# Minibinder edits against arsenate reductase

The target is arsenate reductase from Alphaproteobacteria.

Target sequence: MRLFGLKNCDTCRKALKSLPDARFIDVRSDGVPEELLVSALDQFGDALLNTRSTTWRGLDQNERAEPPLDLLKKHPTLMKRPLIESHDGQLFLGWTAEVRSALNVDRATTDQARRPMIRSTESGPAPLTTMMSSTVIHSRR

Starting binder sequence: GFARELRRVIREFLREAYRMSGEYAREAREKFEILLKEVERASDEAAERIIREYIEDEENYLIRRAIREMYREARRRAAQ

Folding the sequences together gives this model.
């Protein structure tokens, strides 16, 4: 089972907590195989594109008119998260009740996988807010 | 006003993001650039609407927290 998403994405973290056998694939670092994008576009259509994302807001009119496959290859963060590939190659999009039921999450584990737990190790890499807030706020006062 | 202070704060966050390395810093640089461009010519009302939408829609909790801090700091500066 592969889970394609972004590190620190709330929904991806929630899904990974409930899917201990899933291998996480960071779409920015590793990309999504083109054949998988084609299959996902065939199955999900426009629902695969996150038009509420910052990436989408950064596109101009000509860019938004490009074929969705080309957009997703060029801008991996435009893909809705997570995209889950099961062992038999079935695709699931998002972390909805429908997706959890189809993956037998409620049967195999408790139903308490509804949100990601923020662990004490979340502060591994220093957050930009902490570094920037200390420097920026102090210098502006 | 608020829009001017917000643009100033975003530029400060962006400068710090360019001093960092790693995947989180790369994502921050890209998203903060897009936000800055979108509010570059915005009125105070438009800038406030735009940054609230960015906060609401951002799925990366570290990036969302940074943008929320930009909002709070710009509000604070604009009130002075």
């Amino acid at each position: 089972m592969r889970l394609f998403g972004l590190k620190n994405c709330d929904t991806c973290r929630k899904a990974l907590k409930s899917l201990p056998d899933a291998r996480f694939i960071d779409v920015r670092s590793d990309g999504v195989p083109e054949e998988l994008l084609v299959s996902a576009l065939d199955q999900f259509g426009d629902a695969l594109l996150n038009t509420r994302s910052t990436t989408w807001r950064g596109l101009d009119q000509n860019e938004r008119a490009e074929p969705p496959l080309d957009l997703l290859k060029k801008h991996p963060t435009l893909m809705k998260r997570p995209l889950i590939e099961s062992h038999d190659g079935q695709l699931f999009l998002g972390w909805t009740a429908e997706v959890r039921s189809a993956l037998n999450v409620d049967r195999a584990t408790t139903d308490q996988a509804r949100r990601p737990m923020i662990r004490s190790t979340e502060s591994g890499p220093a957050p930009l807010t902490t570094m920037m807030s200390s420097t920026v706020i102090h210098s502006r006062r | 006003g608020f829009a001017r202070e917000l643009r100033r704060v975003i530029r400060e966050f962006l400068r710090e993001a360019y001093r960092m390395s790693g995947e989180y810093a790369r994502e921050a640089r890209e998203k903060f650039e897009i936000l800055l461009k979108e509010v570059e010519r915005a009125s105070d009302e438009a800038a406030e609407r735009i940054i609230r939408e960015y906060i609401e829609d951002e799925e990366n909790y570290l990036i969302r927290r940074a943008i929320r801090e930009m909002y709070r700091e710009a509000r604070r500066r604009a009130a002075q």

Nothing here has been assayed; all structures and effects on binding are a model's predictions.

1. I67→F is superior to the starting design by the score and becomes the parent. In binder helix 4, I67 has no steady target contact, while the larger phenylalanine just reaches target T54. Elsewhere, binder I34 now rests against target R57 and binder E58 hydrogen-bonds to target T54, although binder E59 loses its backbone hydrogen bond to target D10. Since the ring's own contact is so light, the gain may come from these surrounding adjustments.

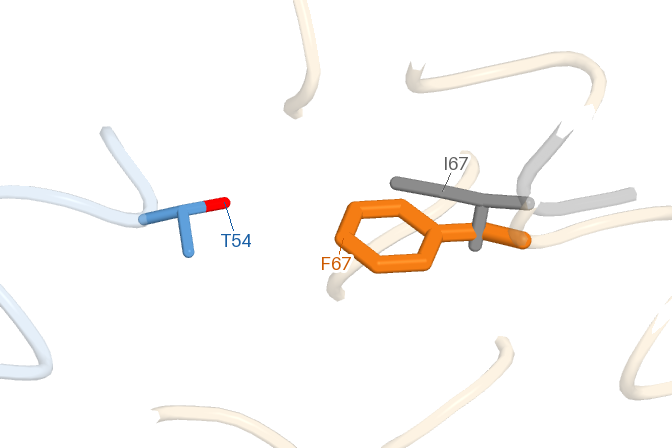
I67→F beside target T54, with the old side chain in gray, the new one in orange and the target in blue. Throughout, dashed lines are the polar contacts of just the one model drawn; the description keeps to bonds found in a majority of the models.

2. Y61→F is about level with the parent by the score and is not kept. Binder Y61, in helix 4, lies against target N8 and hydrogen-bonds to it. Phenylalanine keeps the packing and the backbone-to-backbone bond, loses the other hydrogen bonding and reaches target R13. The pose shifts, pairing binder E30 with target R28 and bringing binder N60 against target N8. The tyrosine hydroxyl appears dispensable.

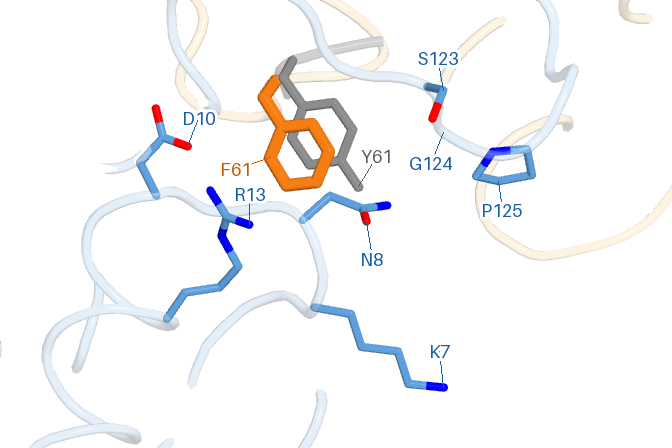
Y61→F with target N8, D10, R13 and nearby residues.

3. Y61→P also scores about the same, so the parent stands. Proline gives up this position's contacts with target N8 and sits against target D10. In the shifted pose, binder E59 meets target C9 and regains its backbone bond to target D10, and binder N60 touches target N8. Binder E27 loses a salt bridge to target R28, and binder E58 its bond to target T54. The new contacts from the loop before helix 4 may offset these losses.

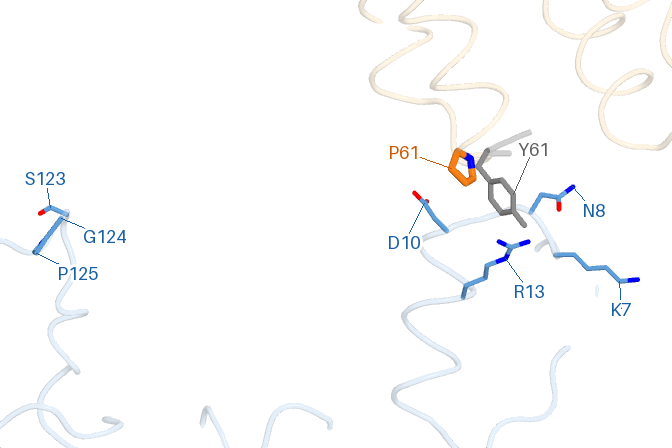
Y61→P shown among target residues including N8 and D10.

4. E53→K is far inferior by the score and is dropped. In the parent, E53 of helix 3 forms a salt bridge with target R57; with lysine there, the binder cannot be placed reliably on the target. The likely cause is that reversing the charge turns attraction to the arginine into repulsion.

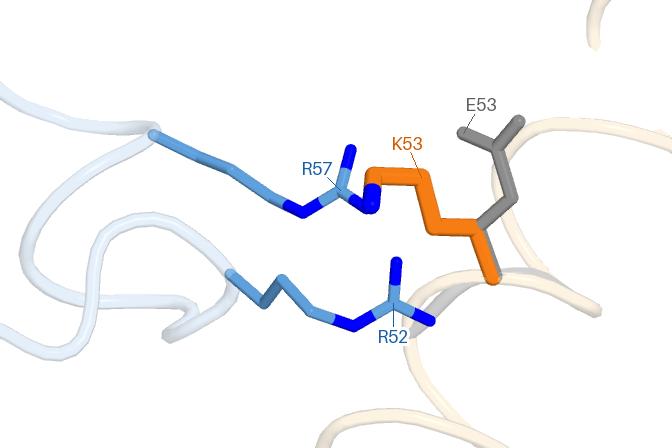
E53→K laid onto the parent's pose, near target R52 and R57.

5. R64→V + E73→A gives a design far inferior to the parent, and neither edit is kept. Both sit in binder helix 4, where R64 forms a salt bridge with target D10 and E73 leans on target H138. The variant's binding pose is uncertain. Valine cannot pair with an aspartate, which is a plausible explanation, but this round does not separate the edits.

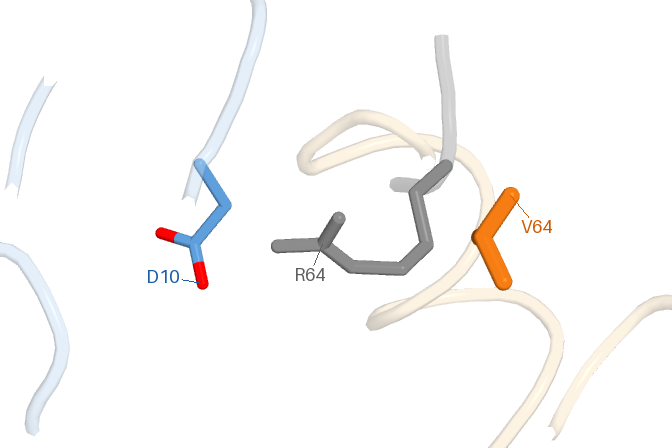
R64→V beside target D10.

6. E16→K leaves the score essentially unchanged and is not adopted. Binder E16, in helix 1, rests against target V136, whereas lysine finds no lasting partner and the pose shifts. Unlike round 4, this charge reversal breaks no salt bridge to the target, which may be why it is tolerated.

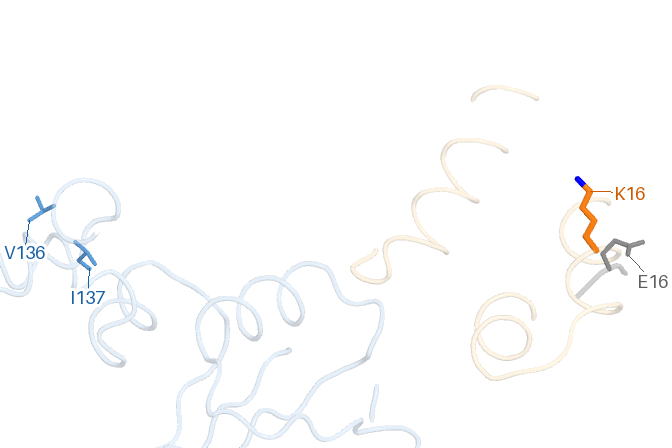
E16→K with target V136 and I137.

7. E27→Q + F67→H is far inferior by the score, and the parent is retained. Binder E27, in helix 2, pairs with target R28, and binder F67 grazes target T54. The variant yields no dependable pose. Glutamine removes the charge needed for the salt bridge, and histidine puts a more polar ring in place of a hydrophobic one. Either or both could be responsible.

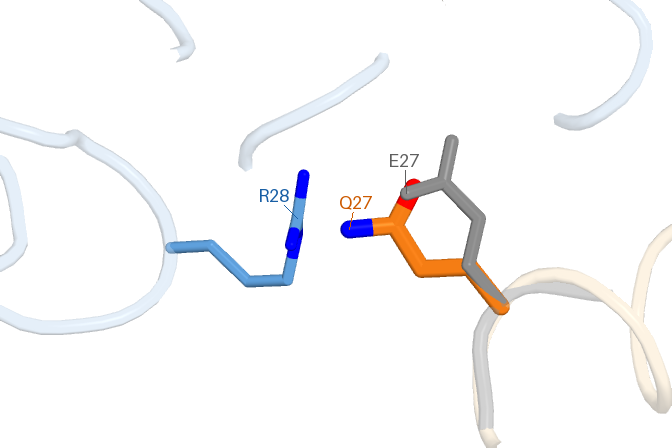
E27→Q laid onto the parent's pose, next to target R28.

8. R77→Q roughly ties with the parent and is set aside. Neither side chain at this helix 4 position holds a steady contact with the target. Although the pose shifts, the positive charge seems to contribute little here.

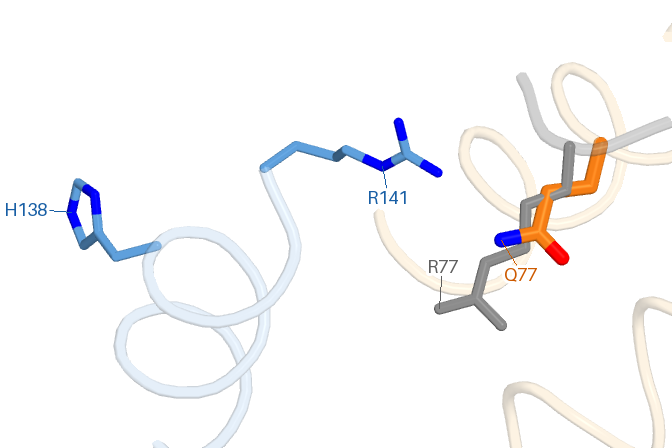
R77→Q with target H138 and R141.

9. R65→E is neither superior nor inferior by the score, so arginine stays. Binder R65, in helix 4, lies against target T129 and hydrogen-bonds to it, while glutamate does neither. Binder F13, N60 and R77 gain contacts with target V136, N8 and R140, respectively. These may compensate, or the lost interaction may be worth little.

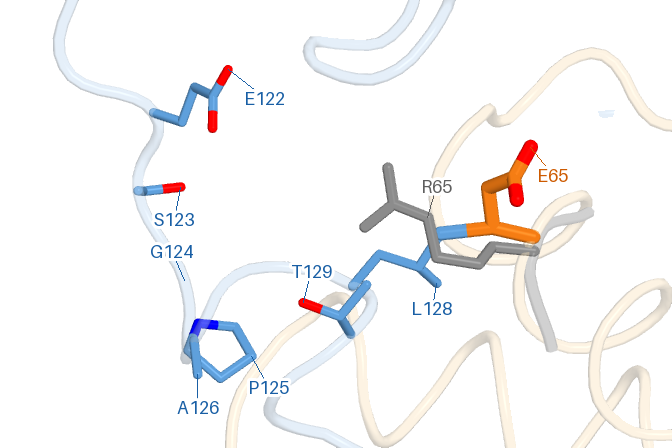
R65→E alongside target residues including P125, L128 and T129.

10. E12→S + Y54→E is far inferior to the parent and is discarded. Binder E12, in helix 1, only brushes target I137, while binder Y54, in helix 3, lies across target T54 and R57. No trustworthy pose emerges for the variant. Exchanging a well-packed ring for a charged side chain looks the likelier cause, though neither edit is tested alone.

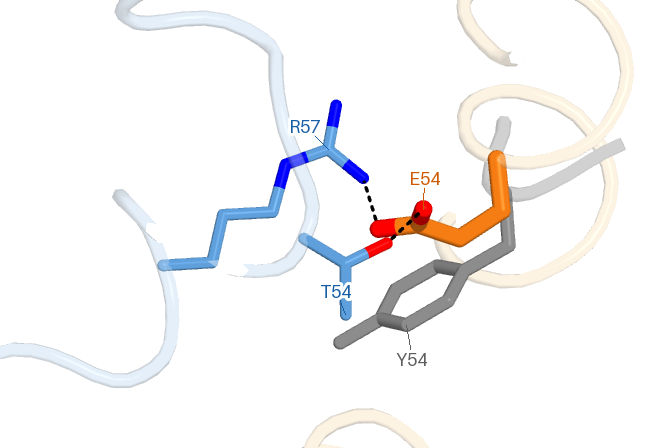
Y54→E with target T54 and R57.

11. E69→L makes no real difference to the score and is not carried forward. In binder helix 4, a faint contact with target S133 gives way to a faint one with target T129, and binder N60 meets target N8. Leucine probably buries too little surface here for its hydrophobicity to help.

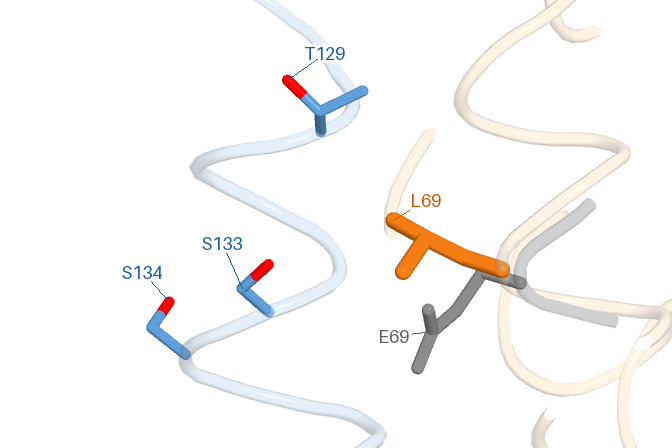
E69→L near target T129, S133 and S134.

12. I34→V is inferior by the score, and isoleucine is retained. From binder helix 2, both side chains nestle against target T54, R57 and G58. The variant even adds contacts from binder E59 to target C9 and from binder N60 to target N8, so the contacts alone do not explain the decline. Valine is one carbon smaller and may fill the same space less snugly.

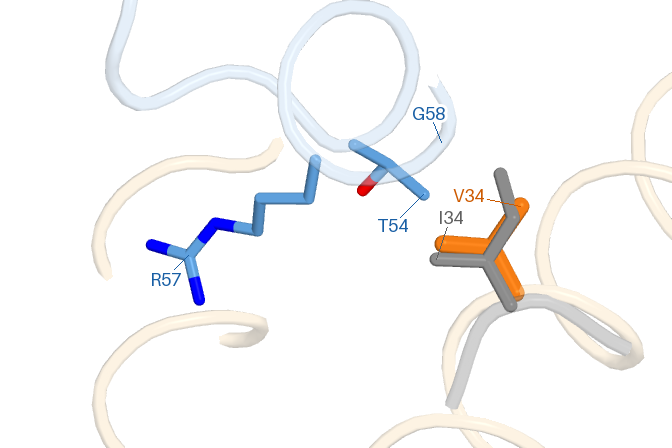
I34→V with target T54, R57 and G58.

13. E69→D scores on a par with the parent, which stays in place. The shorter aspartate keeps the negative charge but loses the glancing contact with target S133, while binder N60 again meets target N8. Together with round 11, this suggests that the glutamate's contact matters little.

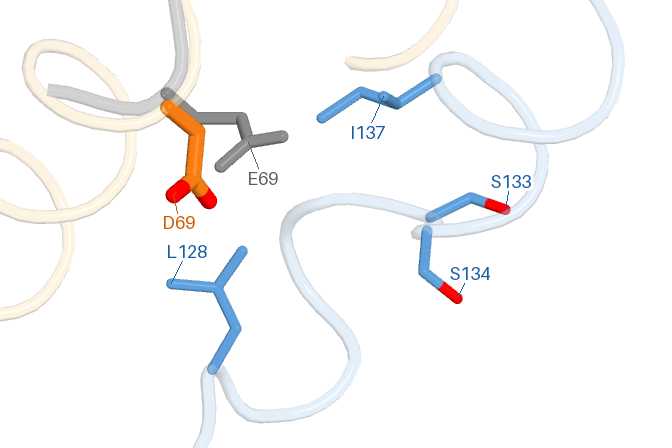
E69→D near target L128, S133, S134 and I137.

14. K31→Y + Y54→F is far superior by the score, and both edits join F67 in the new parent. In binder helix 2, K31 simply rests on target T54; tyrosine keeps that contact and adds hydrogen bonds to target R28 and T55 as the pose shifts. Binder F54 covers target T54 and R57 as its predecessor did, without the hydroxyl. A ring at binder position 31 that both packs and bonds to polar neighbours could explain the gain, but the credit cannot be divided between the edits.

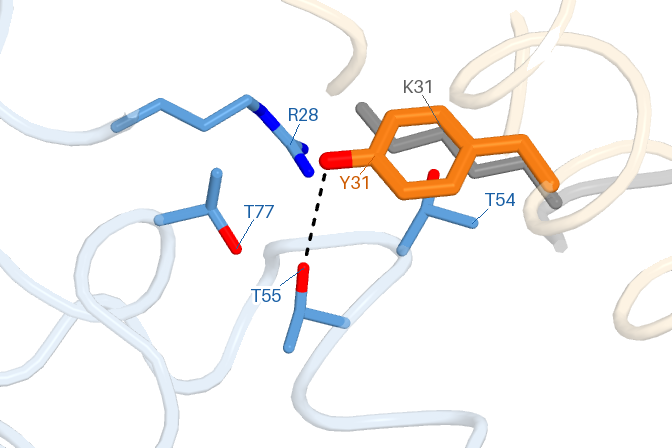
K31→Y with target R28, T54, T55 and T77.

15. E58→P is far inferior to this parent and is rejected. Binder E58, in the loop between helices 3 and 4, hydrogen-bonds to target T54. With proline, the model cannot place the binder with confidence. Proline has no polar side chain and restricts the backbone, so it may both remove the bond and distort the loop.

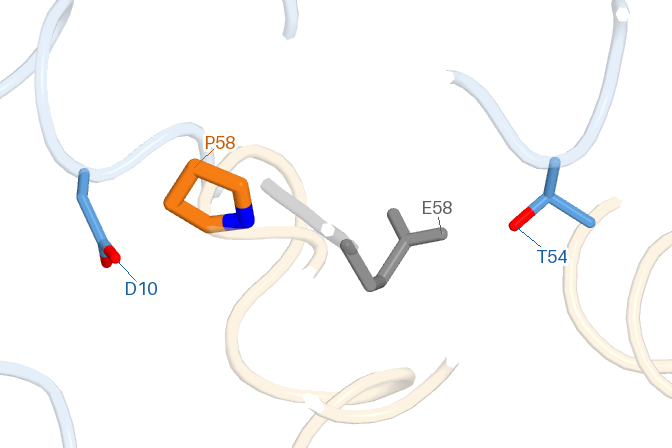
E58→P laid onto the parent's pose, with target D10 and T54.

16. F54→D comes out far inferior by the score, so phenylalanine stays. The binder's ring spans target T54 and R57, whereas aspartate contacts only the arginine, forming a salt bridge with it. Binder E38 also pairs with target R57, but binder E53 no longer does. The new charge pairs apparently cannot make up for the lost packing and the displaced bridge. This agrees with round 10, which also puts an acid at this position.

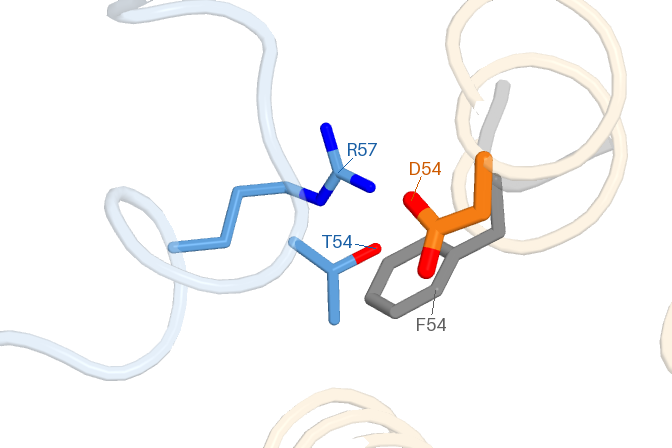
F54→D beside target T54 and R57.

17. E69→G is superior by the score and is carried forward. Binder E69 skims target S133 and I137, while glycine has no steady target contact. The pose shifts: binder M20 meets target M131 and binder E38 pairs with target R57, while binder D57 loses its bridge to that arginine and binder R77 approaches the like charge of target R141. Leucine and aspartate change little here on the earlier parent, so removing the side chain altogether may let the binder settle differently. No direct contact explains the gain.

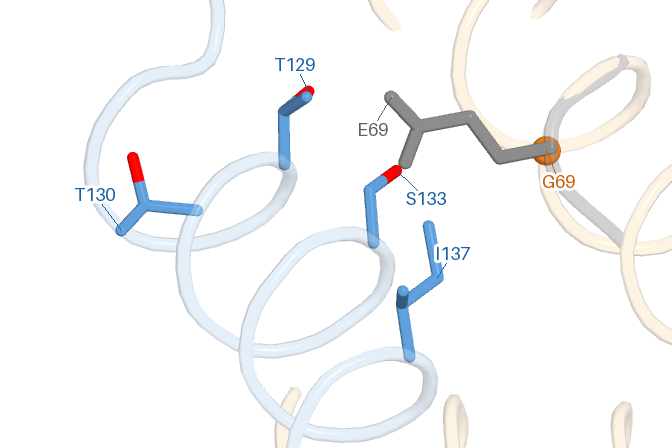
E69→G near target T129, T130, S133 and I137.

The best design overall carries K31→Y + Y54→F + I67→F + E69→G. It is far superior to the start by the score, and its interface is predicted with confidence.

Final binder sequence: GFARELRRVIREFLREAYRMSGEYAREAREYFEILLKEVERASDEAAERIIREFIEDEENYLIRRAFRGMYREARRRAAQ

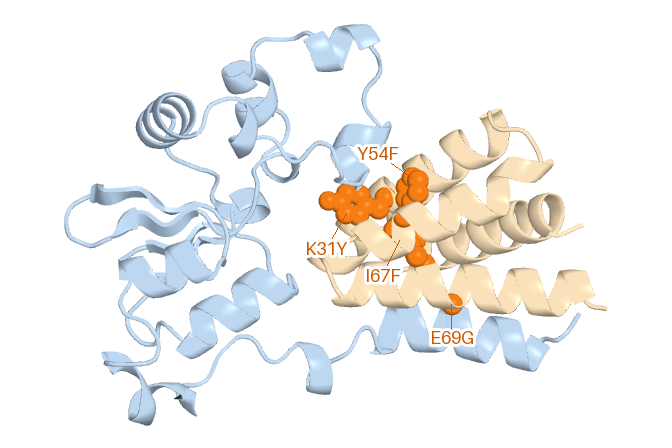
The whole final complex, with the target in pale blue, the binder in pale orange and the side chains that differ from the start as orange spheres.

The predictions favor a binder that packs closely around target T54, R57 and G58. That means isoleucine rather than valine at binder position 34 and an aromatic ring at 54, best as F54 together with Y31, which hydrogen-bonds to target R28 and T55. Phenylalanine at binder position 67 and glycine at 69 also help, perhaps indirectly.

Around this patch, the predictions favor complementary polar groups, most clearly binder E53 facing target R57 and binder E58 bonding to target T54. Binder E27 opposite target R28 and binder R64 opposite target D10 also look worth keeping, though that evidence comes from paired edits. Binder positions 16, 61, 65 and 77 tolerate the replacements tried. For predicted binding, the changes to avoid are a positive charge at binder position 53, an acid at 54, proline at 58 and a smaller side chain at 34.